# Designing a minibinder against a NUDIX hydrolase

The target is a NUDIX hydrolase from Alphaproteobacteria.

Target sequence: MAPMSAGVLLYRRRGAEVDVLLVHPGGPFWRNKDAGSWQIPKGLIEPGEDASAAARREVEEELGIRLTGEFHRLGQLRQAGGKLVEAFALEQQVDIHAVESNLFEMEWPPRSGKMQSFPEIDEARWFALSSASPSMLISQRPLLDWLADYLRNDDSSASPLER

Starting binder sequence: GEGERALRSAAQVVDGLRQALAHSLKFGPPPEDLQYFIDAPRNARETIPRLREAARRDPDYRRAWRRYARQMLRDERIAAVKLPELLQ

Nothing here has been assayed; every structure and every effect on binding is a model's prediction.

## Round 1: Q71H

Does Q71H compromise the starting binder's recognition of the target?

Result: No, predicted recognition is about the same. In the binder's third helix, Q71 rests against target G81. H71 keeps that contact, adds a hydrogen bond to the G81 backbone and reaches target P3, while binder Q19 picks up target F104. The extra contacts bring no clear benefit, so the starting binder remains the template, the best design so far.

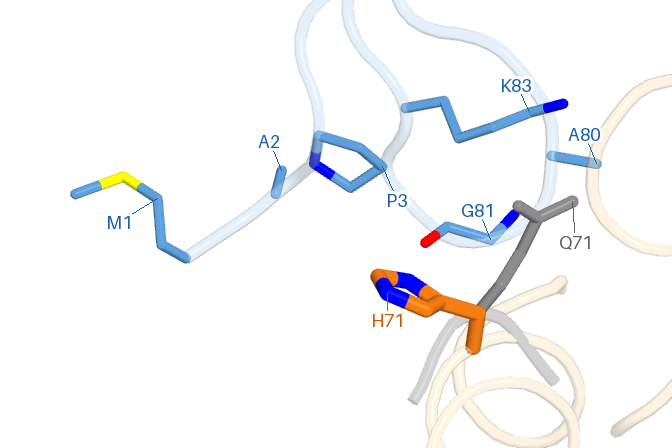
Q71H near target P3, G81 and K83, with the old side chain gray, the new one orange and target residues blue. Throughout, dashed lines are the polar contacts of just the one model drawn; a bond that most other predictions lack is treated as absent in the text.

## Round 2: A20L

What would you expect if A20L were applied to the template?

Result: Expect much weaker binding. Binder A20, in the first helix, sits against target M106, and with leucine there the binder cannot be placed reliably on the target. A likely explanation is that the space fits a methyl group but little more. A20 stays.

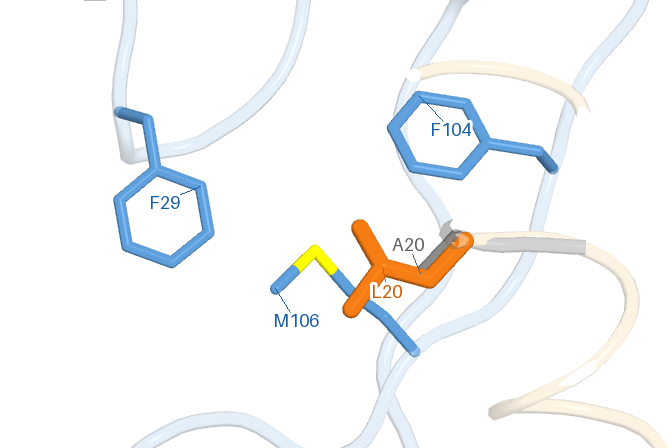
A20L with target F29, F104 and M106.

## Round 3: F37W

If F37W were made, would binding to the target suffer?

Result: Yes, binding is predicted to suffer. Either ring at this second-helix position lies against target F29, but with tryptophan, neighboring binder Y36 loses its hydrogen bond to the backbone of target E107. The larger ring may nudge Y36 out of position. The template keeps F37.

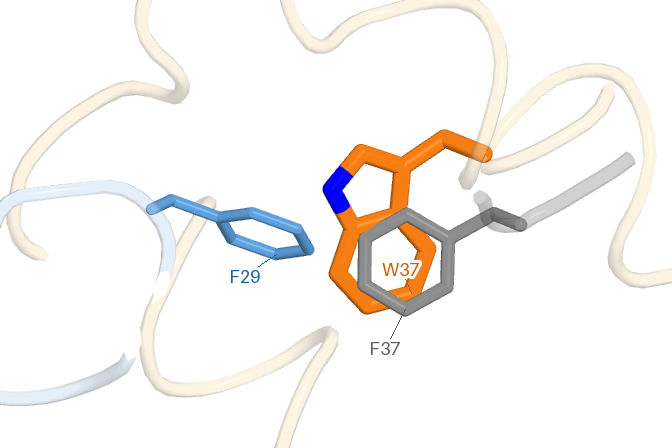
F37W beside target F29.

## Round 4: P29L

If P29L were made, would you call the result a stronger or weaker binder?

Result: Stronger, by prediction. Binder P29, in the loop after the first helix, only grazes target W30, whereas L29 settles against target F29. New hydrogen bonds also link binder K26 to the backbone of target K42, the binder G28 backbone to target W30, and the binder E85 backbone to target K83.

Leucine plausibly covers the aromatic patch better, and removing proline may let the loop adjust. P29L enters the template.

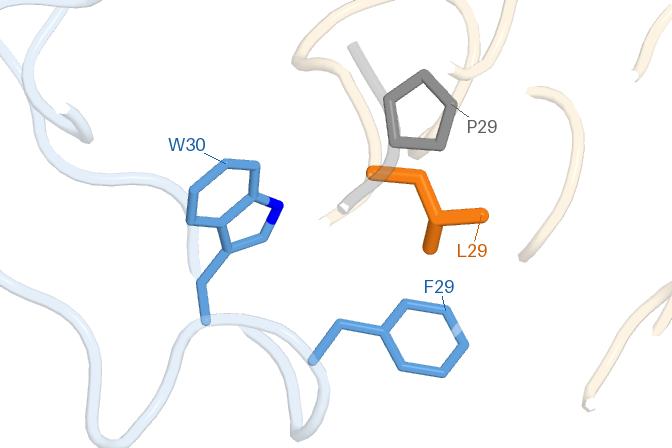
P29L with target F29 and W30.

## Round 5: D33N

What is the expected binding outcome of D33N relative to the template?

Result: Likely comparable. Aspartate and asparagine are similar in shape, and either one meets target F29 from the binder's second helix, which suggests that the charge matters little here. Binder N43 gains a hydrogen bond to target R111 without evident benefit. The template is unchanged.

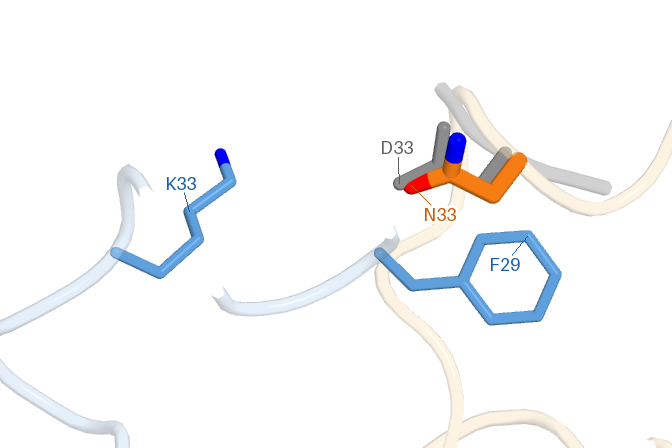
D33N with target F29 and K33.

## Round 6: P84A

Does the P84A variant gain or lose affinity for the target?

Result: Neither; computed affinity is roughly unchanged. Binder P84, in the third helix, brushes target A80 and G81, while alanine makes no lasting contact. The bond from the binder E85 backbone to target K83 disappears, as does the packing of binder Q88 against target W30 and L137. This end of the binder therefore seems to contribute little. P84 stays.

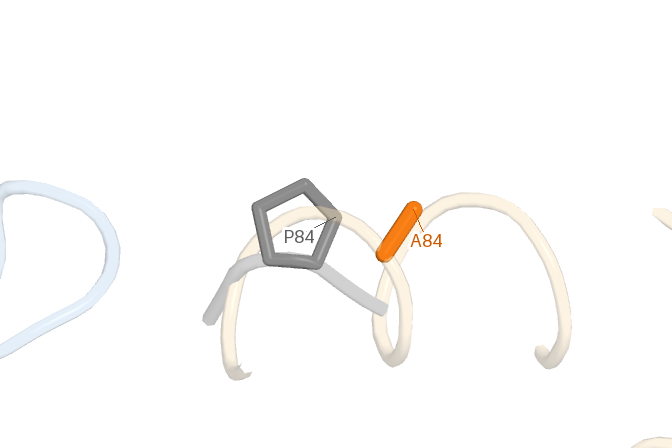
P84A, with no target residue close enough to show.

## Round 7: D15N/D33N/R67K/L73Q

Does D15N/D33N/R67K/L73Q compromise recognition of the target?

Result: No, predicted recognition improves. Binder D15, in the first helix, holds a negative charge near target E105, and neutral N15 removes that pairing without forming a steady contact. Binder N33 still meets target F29, and third-helix positions 67 and 73 have no lasting target contact before or after. Elsewhere, binder V13 gains packing against target M115, while binder E85 and Q88 lose the same contacts as in round 6.

Relief of charge repulsion is a plausible cause, especially as D33N alone makes little difference, but no single replacement can be credited. All four enter the template.

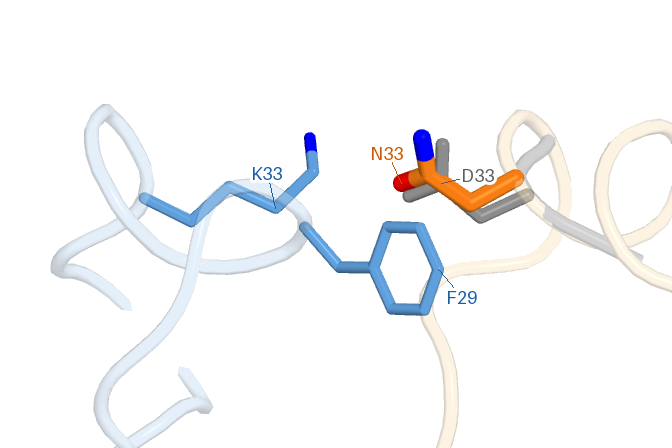
The D33N replacement from this set, beside target F29 and K33.

## Round 8: E46R

What would you expect if E46R were applied to the template?

Result: Expect weaker binding. Neither side chain at this second-helix position engages the target steadily. Binder D39 gains a salt bridge with target R111, and binder R42 no longer sits close to that same positive residue. Both shifts look favorable, so the contacts do not explain the decline. E46 stays.

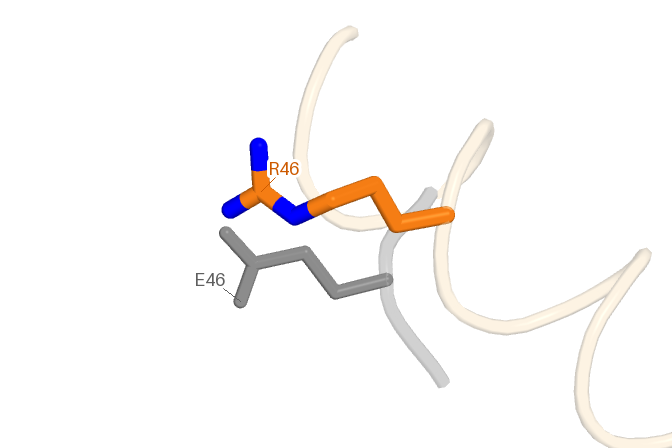
E46R, with the old binder laid onto the new pose and no target residue near enough to draw.

## Round 9: Q19E

If Q19E were made, would binding to the target suffer?

Result: Yes, modelled binding suffers. Binder Q19, in the first helix, lies against target E105 and hydrogen-bonds to its backbone. E19 retains these contacts but brings a negative charge beside that glutamate. Repulsion probably accounts for the loss, even though the like-charge pairing of binder R42 and target R111 disappears. The template keeps Q19.

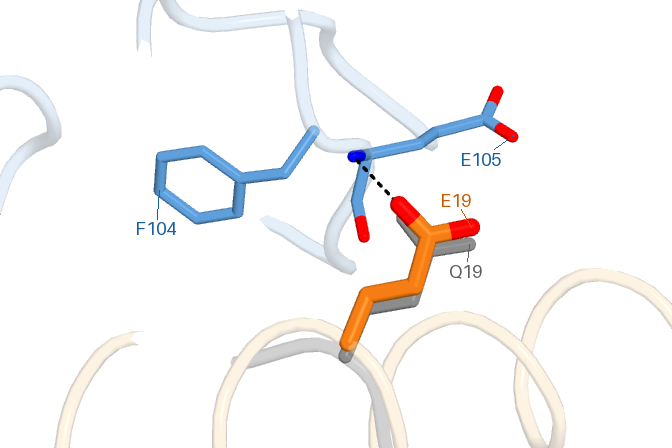
Q19E with target F104 and E105.

## Round 10: A20V/F27L/L29A/N33A

If A20V/F27L/L29A/N33A were made, would you call the result a stronger or weaker binder?

Result: Far weaker in the prediction, with no dependable bound arrangement. In the template, binder A20 meets target M106, and binder L29 and N33 meet target F29. Binder F27, at the end of the first helix, nestles among target P25, Q39, E62, E120 and I121.

Valine may crowd position 20, while the smaller side chains elsewhere may give up useful packing. These effects cannot be separated, and the set is dropped.

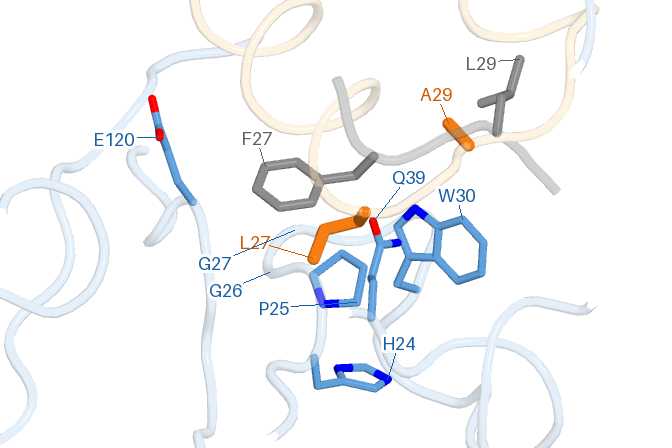
F27L and L29A, with the variant laid onto the template's pose near target P25, W30, Q39 and E120.

## Round 11: A69G

What binding outcome is expected for A69G relative to the template?

Result: Likely improved. Position 69, in the binder's third helix, makes no steady target contact as either alanine or glycine. Binder L25 gains packing against target K83, so a small shift of the helices may be involved, but the contacts offer no direct explanation. A69G joins the template.

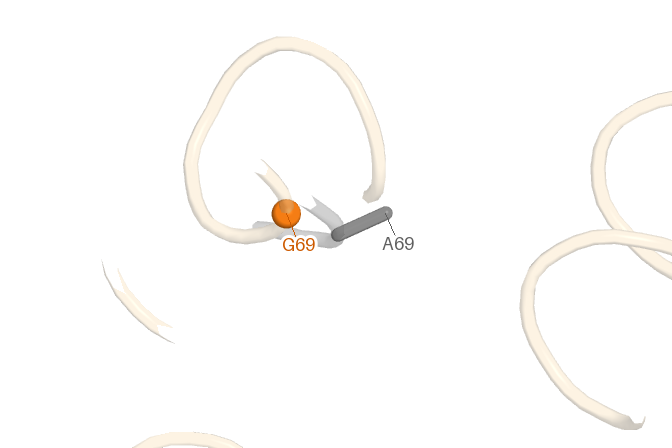
A69G, with no target residue close enough to show.

## Round 12: Y36K

Does the Y36K variant gain or lose affinity for the target?

Result: It loses a great deal of predicted affinity. From the second helix, binder Y36 contacts target F29, M106, W108 and P110 and hydrogen-bonds to the backbone of target E107. Lysine retains only W108 and P110. Binder H23 also loses its bond to the target G26 backbone, and binder L25 its packing against target K83.

A flexible, charged chain appears to be a poor substitute for a broad ring in this largely nonpolar site. Y36 stays.

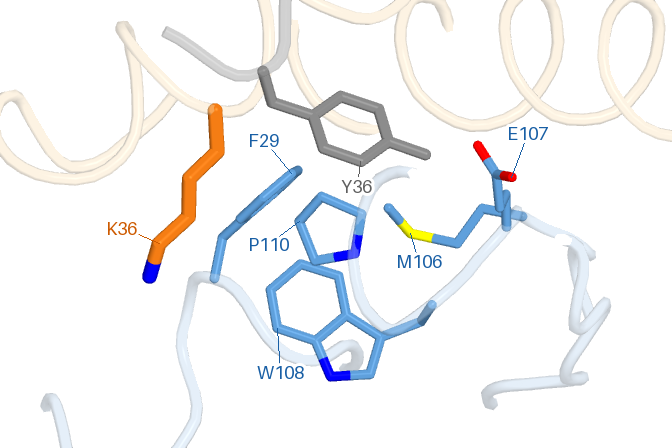
Y36K among target F29, M106, E107, W108 and P110.

## Round 13: A80E

Does A80E compromise recognition of the target?

Result: No, computed recognition is essentially unaffected. Neither residue at this third-helix position holds a contact with the target, which may be why the charge is tolerated. Target K83 trades packing with binder L25 for a hydrogen bond to the binder K26 backbone. The template keeps A80.

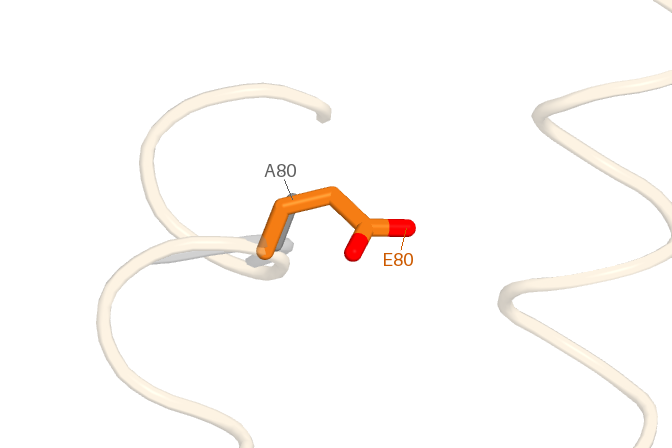
A80E, with no target residue within drawing range.

## Round 14: H23F/F27L/N33V/E85L

What would you expect if H23F/F27L/N33V/E85L were applied to the template?

Result: Expect far weaker binding; no trustworthy complex emerges. Binder H23, in the first helix, lies against target F104 and E120 and hydrogen-bonds to the backbones of target G26 and E120. A phenylalanine side chain cannot make those bonds. The set also removes the ring of binder F27, alters binder N33 beside target F29, and replaces binder E85, which only skims the target.

Changes at positions 23 and 27 are plausible causes, and F27L also appears in round 10, but neither is tried alone. The template stands.

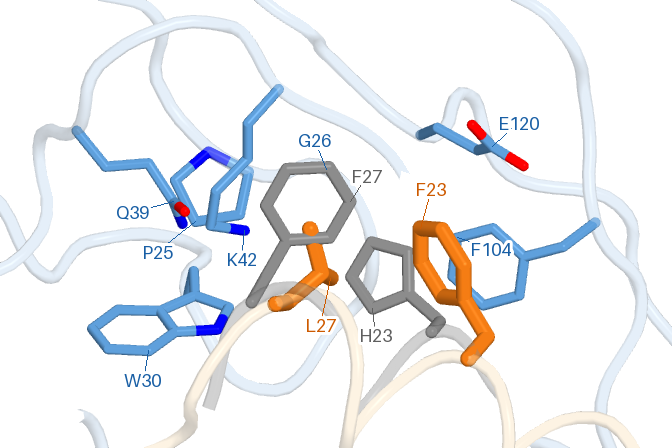
F27L and H23F with target P25, G26, Q39, F104 and E120.

## Round 15: V13K/K26L/G28M/P30M

If V13K/K26L/G28M/P30M were made, would binding to the target suffer?

Result: Yes, predicted binding suffers badly, and the binder's placement becomes uncertain. In the template's first helix, V13 touches target E107 and M115, while K26 forms salt bridges with target E62 and E120 and hydrogen-bonds with target K42. In the binder's loop, the G28 backbone bonds to target W30, and P30 rests against target F29, W30 and K33.

Leucine cannot keep the salt bridges, the methionines may distort the loop, and lysine puts a charge at a packing site. Any of these could contribute, and none is carried forward.

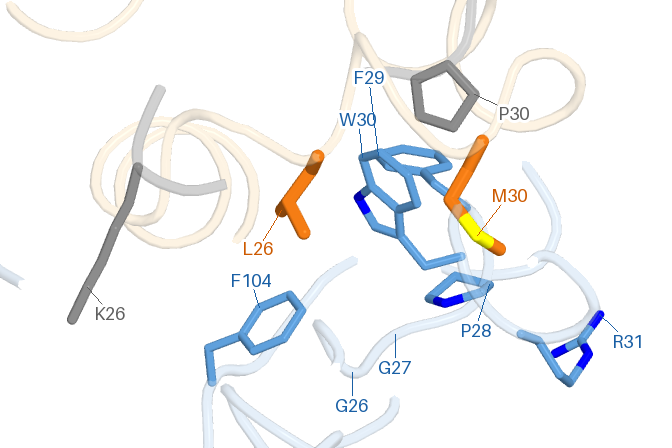
K26L and P30M, with the variant laid onto the template's pose near target G26, F29, W30 and F104.

## The final design and what the target wants

The best design carries D15N/P29L/D33N/R67K/A69G/L73Q. It is predicted to bind far better than the starting binder, and its interface is modelled with confidence.

Final sequence: GEGERALRSAAQVVNGLRQALAHSLKFGLPPENLQYFIDAPRNARETIPRLREAARRDPDYRRAWRKYGRQMQRDERIAAVKLPELLQ

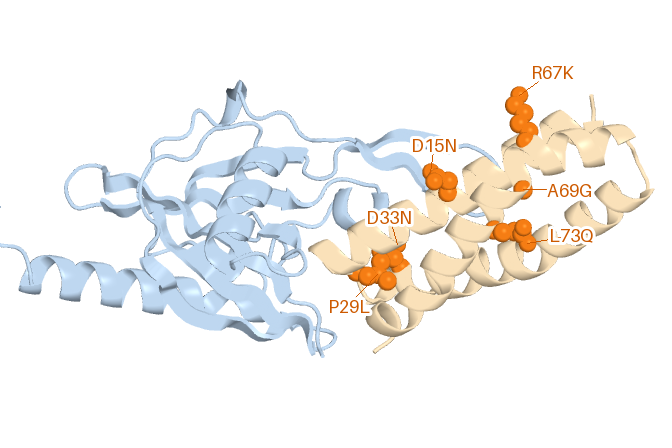
The whole final complex, with the target pale blue, the binder pale orange and side chains that differ from the start as orange spheres.

The predictions favor an interface carried by the binder's first two helices and the loop between them. In the first helix, they favor a neutral polar residue at position 19 and a small one at 20. They also support keeping the hydrogen-bonding H23, positive K26 and aromatic F27, along with the loop's G28 and P30, although that evidence comes from contacts and combined replacements.

Around target F29, the predictions prefer a binder with leucine over proline at 29, tyrosine over lysine at 36 and phenylalanine over tryptophan at 37. Binder position 33 accepts either aspartate or asparagine. The third helix tolerates several replacements, and glycine at 69 appears to help indirectly.

The changes to avoid, by these predictions, are extra bulk at binder positions 20 and 37, loss of the ring at 36, and negative charge near target E105. Arginine at binder position 46 is also disfavored, for reasons the contacts do not reveal.